Biochemist: What is the target, and where does the antibody sit?

Structural biologist: It is an ArnR1-like winged helix-turn-helix protein from Nitrososphaerota, possibly just one domain of it. The site spans helices and neighboring strands and loops. Every structure and outcome here is computed, with nothing measured in a lab.

Biochemist: The target sequence is: MKYRSRTDITAQILEAANGGCTKAKIMYRTFLSYVQLRHYFVLLVEKDLLEYDGATQTYKTTDKGHRFIQAYNQIGGFIAARQERRGQQYQRAFKTR

The starting antibody Fv is: VH: QVQLQQSGADLVRPGASVKLSCTASGFLIINNVMHWVKQRPEQGLEWIGRIDPGDGSTKYAPKFQDKATLTADTSSNTAYLQLSSLTSEDTAVYYCGRNALLISWGQGTTLTVSS VL: DIVMTQSQKLMSTSVGDRVSITCKASQIADGSLAWYQQKPGQSPKPLIYLADERHTGVPDRFTGSGSGTDFTLTINNVQSDDLADYFCLQLIQTPLTFGAGTKLELK

Computed backbone of the complex, before any changes:
């Protein structure tokens, strides 16, 4: 299983939190342990990429977080082999080690 | 080893400005968020704000928005807190901190504002 | 702003005792809470982050617990070296806010 960089995991969390999402659902979508996710939440909230809404108990990707995702996808597009193996590229991008 | 070395104690007059420094060793501030905290004996700890030296963005507590200016110089690995229009209420110990997953504090800078 | 309340300003104890220091957040903090120890003339020293994770080098007699709005720092087998002020801090929303502190002293 291929490992994920901190940048890859950040993008996955921010994508999962788009529009607002509970911690449990983000954890399920990103395949992170509870401890790992809590550490990322502190980091991402501190960087203003993610925000917490106490009333709904959800995390939501900020405007800055969306710009991060756009930049991340542009960089991924440059280095990914996009020829006839697009489906394999999506599978590889979501694998972890 | 991670260390945050702050500038020395300062005695200033009301109405002046001061710029306090916090130099990091053992990590690069461009990869971290730097925080500033004010402490007075009877008022406890108050968060002033934070700066992300990587993109220059800042956030301030509302109380300090017109008092404090946070800057950083990544080439010298140093964060700065500038305080303007000093009054006796600004007499305090000021700490810088690395916050993220690893929390480190500087030794503090004592600022005395006296007429 | 999230208000952090430490209802006990002063706690008296004896060496060997178990002490619990509480911190209540005015809103759910989702476990983004830290504890600090401060001795006179020193900067704060991190003890606990994420409500229940000890910082490197902190003895295991210090434990953090709690969730939602109610958090506790427990010191088992209190030592004379543990006499200090203890502060909680919420990290979930700006402005970041500290509790007013709890001073631990010997009887």
């Amino acid at each position: 299983m291929k490992y994920r960089s901190r940048t890859d995991i950040t993008a996955q969390i921010l994508e999962a939190a788009n529009g607002g999402c509970t911690k449990a659902k983000i954890m399920y979508r990103t395949f992170l342990s509870y401890v790992q996710l809590r550490h990322y939440f502190v980091l991402l909230v501190e960087k203003d990429l993610l925000e917490y809404d106490g009333a709904t108990q959800t995390y939501k990707t900020t405007d800055k977080g969306h710009r991060f995702i756009q930049a991340y996808n542009q960089i991924g597009g440059f280095i990914a082999a996009r020829q006839e193996r697009r489906g394999q590229q999506y599978q590889r991008a979501f694998k972890t080690r | 080893q991670v260390q945050l070395q702050q500038s020395g104690a300062d005695l200033v007059r009301p109405g002046a400005s001061v710029k306090l420094s916090c130099t990091a060793s053992g990590f690069l501030i461009i990869n971290n968020v730097m925080h500033w905290v004010k402490q007075r004996p009877e008022q406890g700890l108050e968060w002033i704000g934070r700066i992300d030296p990587g993109d220059g963005s800042t956030k301030y507590a509302p109380k300090f928005q017109d008092k404090a200016t946070l800057t950083a110089d990544t080439s010298s690995n140093t964060a700065y807190l500038q305080l303007s229009s000093l009054t006796s209420e600004d007499t305090a110990v000021y700490y810088c901190g690395r916050n993220a997953l690893l929390i480190s504090w500087g030794q503090g800078t004592t600022l005395t504002v006296s007429s | 702003d999230i208000v952090m309340t430490q209802s006990q300003k002063l706690m008296s104890t004896s060496v060997g005792d178990r002490v619990s220091i509480t911190c209540k957040a005015s809103q759910i903090a989702d476990g983004s809470l830290a504890w600090y120890q401060q001795k006179p003339g020193q900067s704060p020293k991190p003890l606990i982050y994420l409500a229940d994770e000890r910082h490197t080098g902190v003895p295991d007699r210090f434990t953090g617990s709690g969730s939602g709005t109610d958090f506790t720092l427990t010191i088992n087998n209190v030592q004379s070296d543990d006499l200090a002020d203890y502060f909680c801090l919420q990290l979930i929303q700006t402005p970041l806010t500290f509790g007013a502190g709890t001073k631990l002293e010997l009887k």

Numbering runs sequentially along each chain. HC and LC mark the binder's heavy and light chains, and unmarked residues are the target's.

What happens with HC Val33→Tyr, HC Arg50→Thr and LC Asp30→His together?

Structural biologist: HC Val33 rests against Glu46 and Lys47. HC Arg50 contacts Glu46, hydrogen-bonds to Val45's backbone and pairs with Asp48. LC Asp30 engages Lys23, Tyr52 and Tyr59. The variant is expected to hurt binding badly. It has no reliable placement, perhaps because complementary charges are removed, though no edit can be singled out.

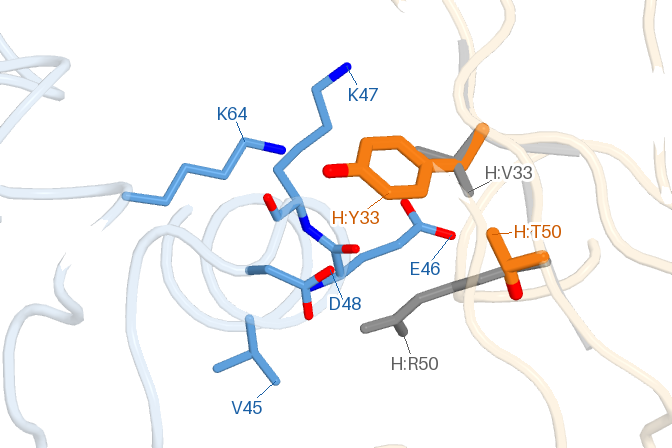
HC Val33→Tyr and HC Arg50→Thr overlaid on the baseline's pose near Val45 through Asp48, with old side chains gray, new ones orange and target residues blue. Each close-up shows one of several predicted models, with close polar atoms joined by dashes; the text goes by what most predictions agree on, which may be fewer bonds.

Biochemist: And HC Arg50→Ala with HC Asn99→Thr and LC Asp52→Asn?

Structural biologist: Besides those HC Arg50 contacts, HC Asn99 grazes Glu46 and LC Asp52 forms a salt bridge with Arg38. The result is a large predicted loss. The complex is too uncertain to read, but lost charge pairing is again plausible.

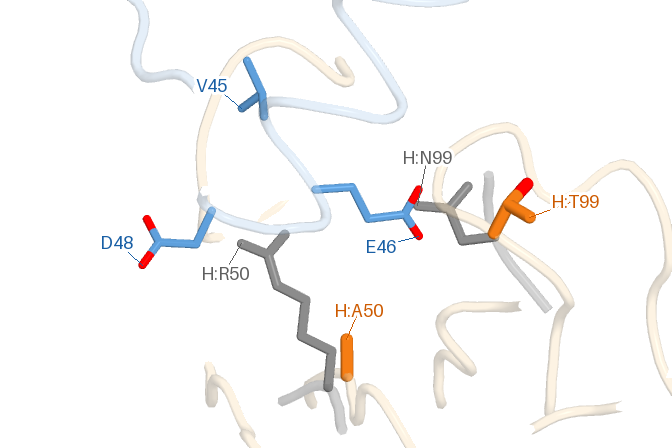
HC Arg50→Ala and HC Asn99→Thr near Val45, Glu46 and Asp48.

Biochemist: What about HC Asp52→Tyr alone?

Structural biologist: That aspartate, in CDR-H2, pairs with Lys47. The edit is predicted to impair binding severely, and no dependable pose emerges. A bulky neutral ring probably suits this lysine-bearing patch poorly.

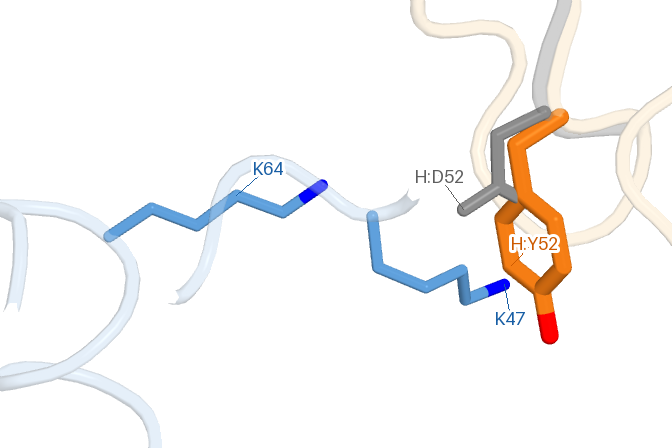
HC Asp52→Tyr overlaid on the baseline's pose beside Lys47 and Lys64.

Biochemist: How does LC Asp30→Glu fare?

Structural biologist: This CDR-L1 aspartate pairs with Lys23, lies against Tyr52 and hydrogen-bonds to Tyr59. The edit is expected to help, and becomes the baseline. Glutamate keeps Lys23 and Tyr52, gives up Tyr59 and gains a backbone hydrogen bond with Tyr34, while LC Ile92 reaches Phe41 and Val45. The extra length may let the light chain settle without sacrificing the charge pair.

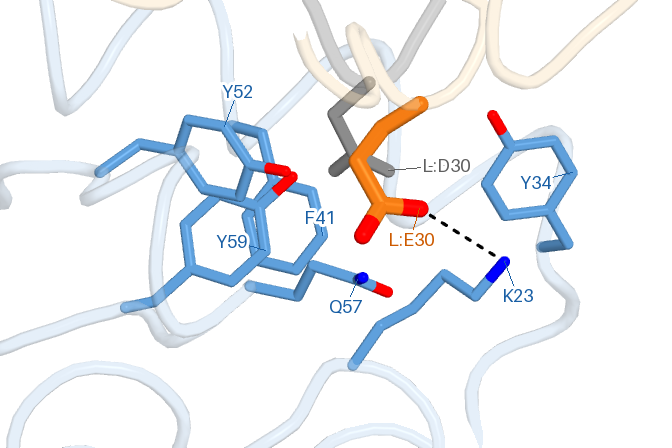
LC Asp30→Glu among Lys23, Tyr34, Tyr52 and Tyr59.

Biochemist: Suppose the only edit is HC Arg50→Asn?

Structural biologist: The CDR-H2 arginine now hydrogen-bonds to the backbones of Val45 and Glu46 and pairs with Asp48. Replacing it is a predicted loss. Asparagine makes no lasting contact, presumably lacking the reach and charge for this acidic stretch.

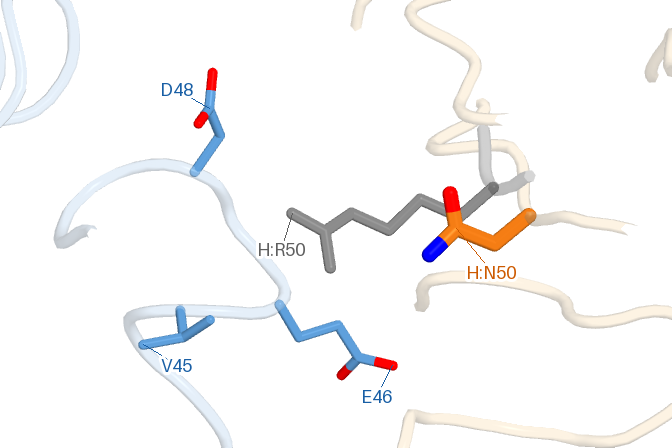
HC Arg50→Asn facing Val45, Glu46 and Asp48.

Biochemist: What of HC Val33→Phe, LC Gly31→Phe and LC Tyr49→Glu?

Structural biologist: HC Val33 leans on Glu46, LC Gly31 brushes Tyr34, and framework residue LC Tyr49 skims His39. Together the edits are expected to hurt greatly. No convincing complex forms; the new rings might crowd the interface, but that is a guess.

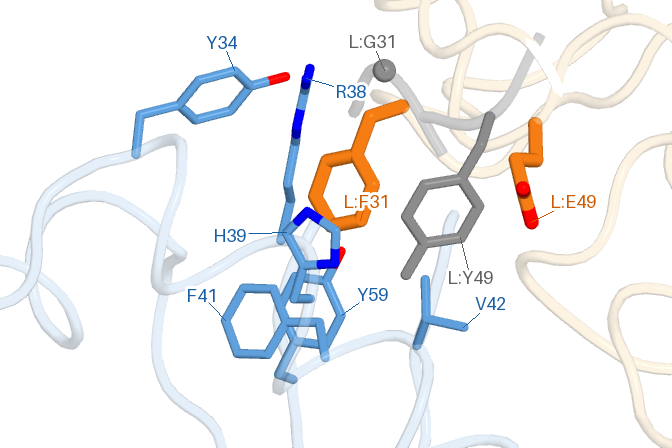
LC Gly31→Phe and LC Tyr49→Glu near Tyr34, Arg38 and His39.

Biochemist: And HC Asp52→Thr?

Structural biologist: In this baseline the aspartate bridges Lys47 and Lys64. Threonine is predicted to impair binding. It only grazes Lys64. Since a small neutral residue falls short as well as a large one, charge seems to matter here.

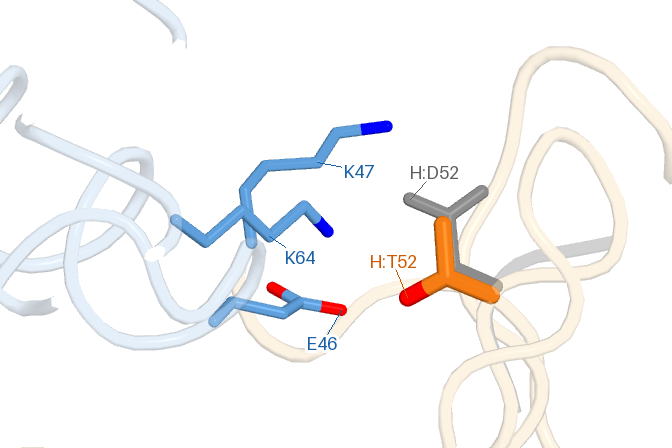
HC Asp52→Thr beside Lys47 and Lys64.

Biochemist: What does LC Ser32→Met do?

Structural biologist: The CDR-L1 serine hardly reaches Val42. Predicted binding is essentially unchanged, so the baseline stays. Methionine settles against Phe41 and Val42, but LC Ile92 loses Phe41 and HC Arg50 loses Asp48, possibly cancelling the benefit.

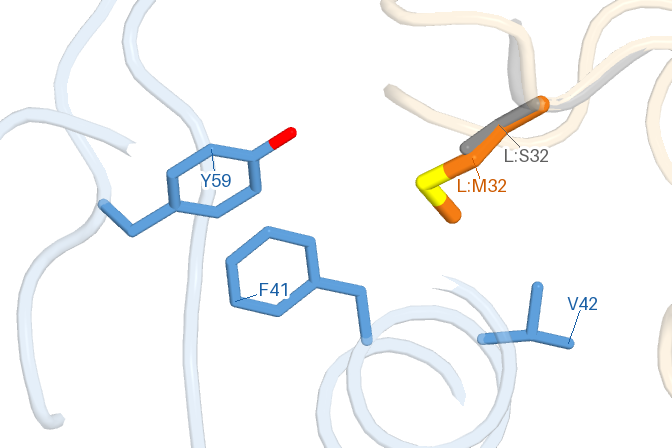
LC Ser32→Met near Phe41 and Val42.

Biochemist: How about HC His35→Leu with LC Gly31→Glu?

Structural biologist: HC His35, in CDR-H1, hydrogen-bonds to Glu46, and LC Gly31 lightly contacts Tyr34. This is a large predicted loss, with no trustworthy pose. Leucine cannot supply that hydrogen bond, although either edit could be responsible.

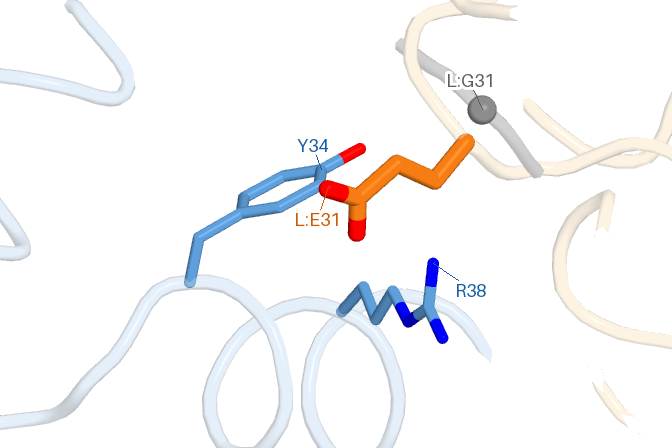
LC Gly31→Glu overlaid on the baseline's pose near Tyr34 and Arg38.

Biochemist: Then HC Lys59→Arg, LC Leu50→Ser and LC Ile92→Val?

Structural biologist: HC Lys59 just reaches Asp48. LC Leu50 lies against Arg38 and His39, and LC Ile92 in CDR-L3 covers Phe41, Val45, Tyr52 and Tyr59. The combination is expected to hurt. The arginine pairs with Asp48, but serine lets go of His39, and valine of Phe41 and Val45. Reduced packing may outweigh the salt bridge.

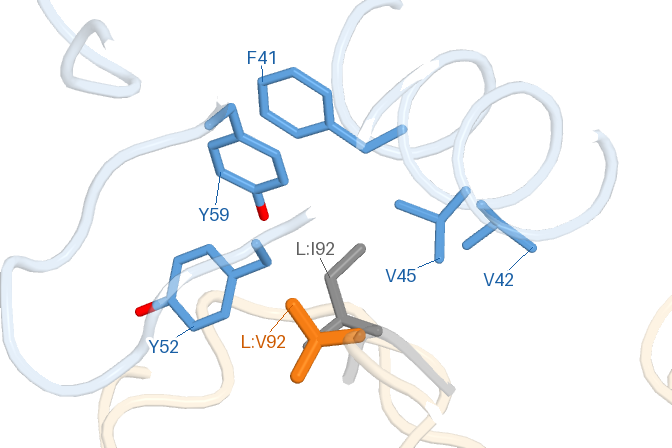
LC Ile92→Val among Phe41, Val45, Tyr52 and Tyr59.

Biochemist: What about HC Asn99→Met, LC Gly31→Asp and LC Ser32→Pro?

Structural biologist: The old residues only brush Glu46, Tyr34 and Val42, respectively. This variant is predicted to improve binding and takes over as the baseline. LC Asp31 meets Tyr34 and pairs with Arg38, LC Pro32 rests on Val42, and HC Met99 stays marginal. The new CDR-L1 contacts plausibly outweigh losses elsewhere, including HC Arg50's bridge to Asp48, but the credit cannot be divided.

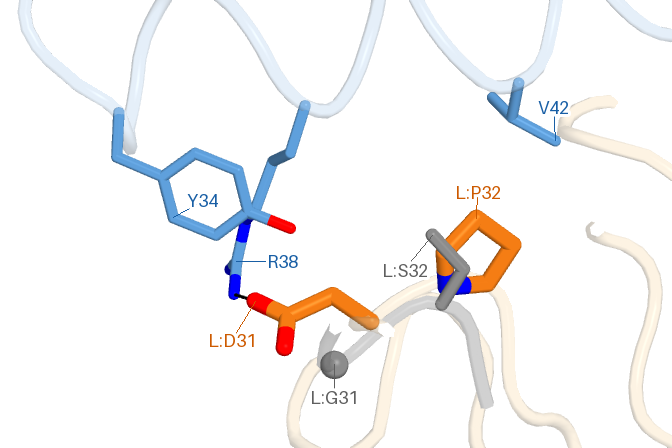
LC Gly31→Asp and LC Ser32→Pro facing Tyr34, Arg38 and Val42.

Biochemist: And HC Leu101→Lys?

Structural biologist: This CDR-H3 leucine nestles against His39, Val42 and Leu43. Predicted binding holds about level, and the leucine stays. Lysine makes no stable contact, so the contacts do not explain the tolerance.

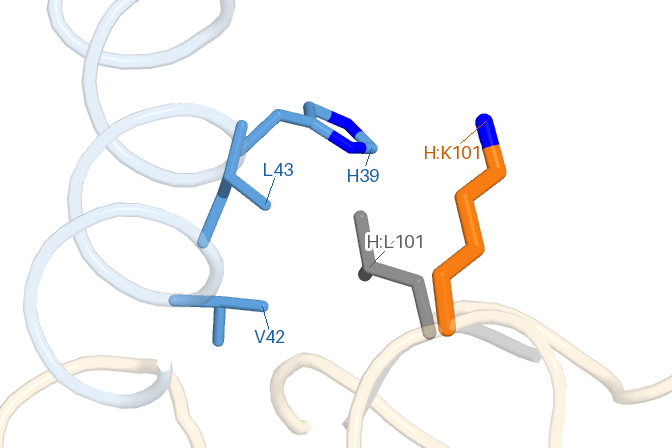
HC Leu101→Lys near His39, Val42 and Leu43.

Biochemist: What comes of HC Asn31→Tyr with LC His55→Asn?

Structural biologist: Neither original residue engages the target consistently. No real change is expected, and the baseline stands. The replacements also stay clear of the target, which likely explains it.

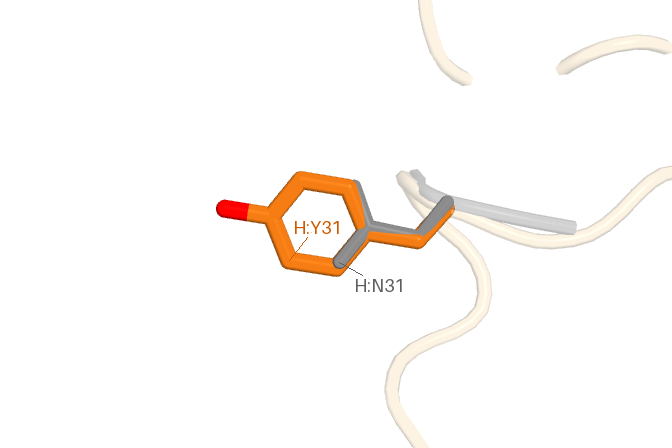
HC Asn31→Tyr, with no target residue close enough to draw.

Biochemist: How do LC Leu50→Met and LC Asp52→Gln fare?

Structural biologist: In CDR-L2, the leucine touches Arg38, His39 and Val42, and the aspartate pairs with Arg38. The pair gives a predicted gain and is carried forward. Methionine keeps Arg38 and Val42 and adds a backbone hydrogen bond with Arg38. Glutamine makes no firm contact, while HC Arg50 regains Asp48. With LC Asp31 and LC Glu53 serving Arg38, another acid may be redundant, though neither edit is isolated.

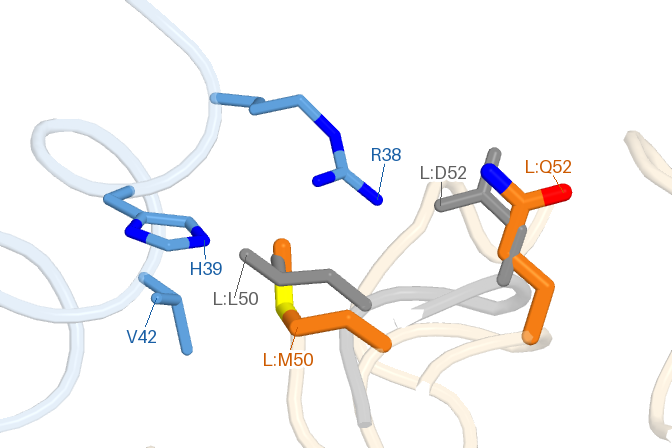
LC Leu50→Met and LC Asp52→Gln near Arg38, His39 and Val42.

Biochemist: What about HC Asp52→Glu with LC Glu30→Pro?

Structural biologist: HC Asp52 bridges Lys47 and Lys64, while LC Glu30 engages Lys23, Tyr52 and Tyr59. These edits are predicted to impair binding sharply. The new glutamate holds the lysines, but proline retains only Tyr52, and HC Arg50 loses contacts with Val45, Glu46 and Asp48. Losing Lys23 or disturbing CDR-H2 could each contribute.

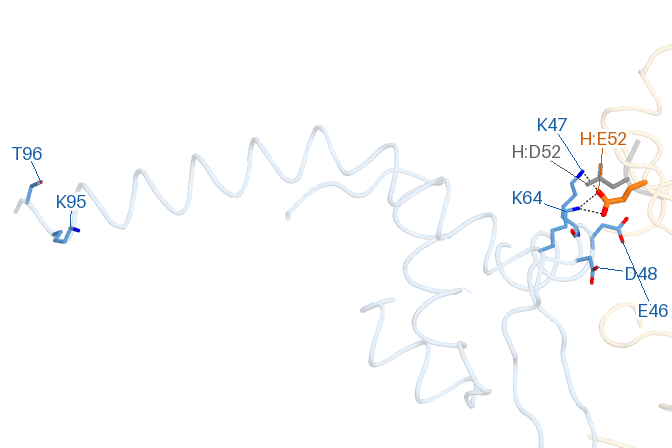
HC Asp52→Glu near Glu46, Lys47, Asp48 and Lys64.

Biochemist: And HC Asp52→Asn with LC Ile28→Thr?

Structural biologist: The aspartate holds those same lysines; LC Ile28 lies against Gln57 and makes a backbone hydrogen bond with Tyr52. A large loss is predicted, with no credible placement. That fits a need for charge at HC position 52, though the threonine may share the blame.

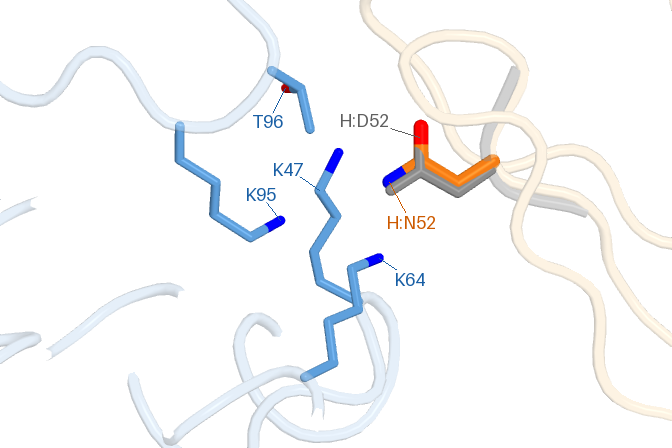
HC Asp52→Asn overlaid on the baseline's pose near Lys47 and Lys64.

Biochemist: Which design comes out best overall?

Structural biologist: The one carrying HC Asn99→Met, LC Asp30→Glu, LC Gly31→Asp, LC Ser32→Pro, LC Leu50→Met and LC Asp52→Gln. It is predicted to bind far better than the start, with a confidently modelled interface.

Its sequence is: VH: QVQLQQSGADLVRPGASVKLSCTASGFLIINNVMHWVKQRPEQGLEWIGRIDPGDGSTKYAPKFQDKATLTADTSSNTAYLQLSSLTSEDTAVYYCGRMALLISWGQGTTLTVSS VL: DIVMTQSQKLMSTSVGDRVSITCKASQIAEDPLAWYQQKPGQSPKPLIYMAQERHTGVPDRFTGSGSGTDFTLTINNVQSDDLADYFCLQLIQTPLTFGAGTKLELK

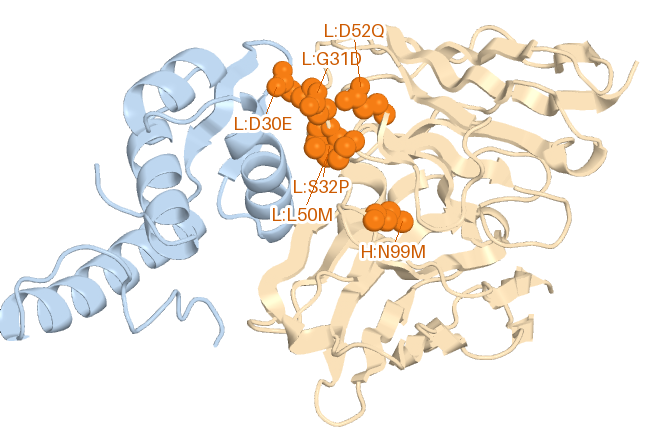
The final complex, with the target pale blue, the binder pale orange and side chains that differ from the start as orange spheres.

Biochemist: So what does this target want from a binder?

Structural biologist: The predictions favor matched charges around a nonpolar patch. The best-supported anchors are HC Arg50, reaching Val45, Glu46 and Asp48, and HC Asp52, between Lys47 and Lys64, with HC His35 hydrogen-bonding to Glu46 nearby. On the light chain they favor glutamate at position 30 for Lys23 and, less certainly, aspartate at 31 for Arg38. Nonpolar LC Pro32 and LC Met50 cover Val42, and LC Ile92 covers Tyr52 and Tyr59.

They argue against removing the charge at HC positions 50 or 52. From combined edits only, they also caution against aromatics at HC position 33, losing the acid at LC position 30, and shrinking LC positions 50 and 92.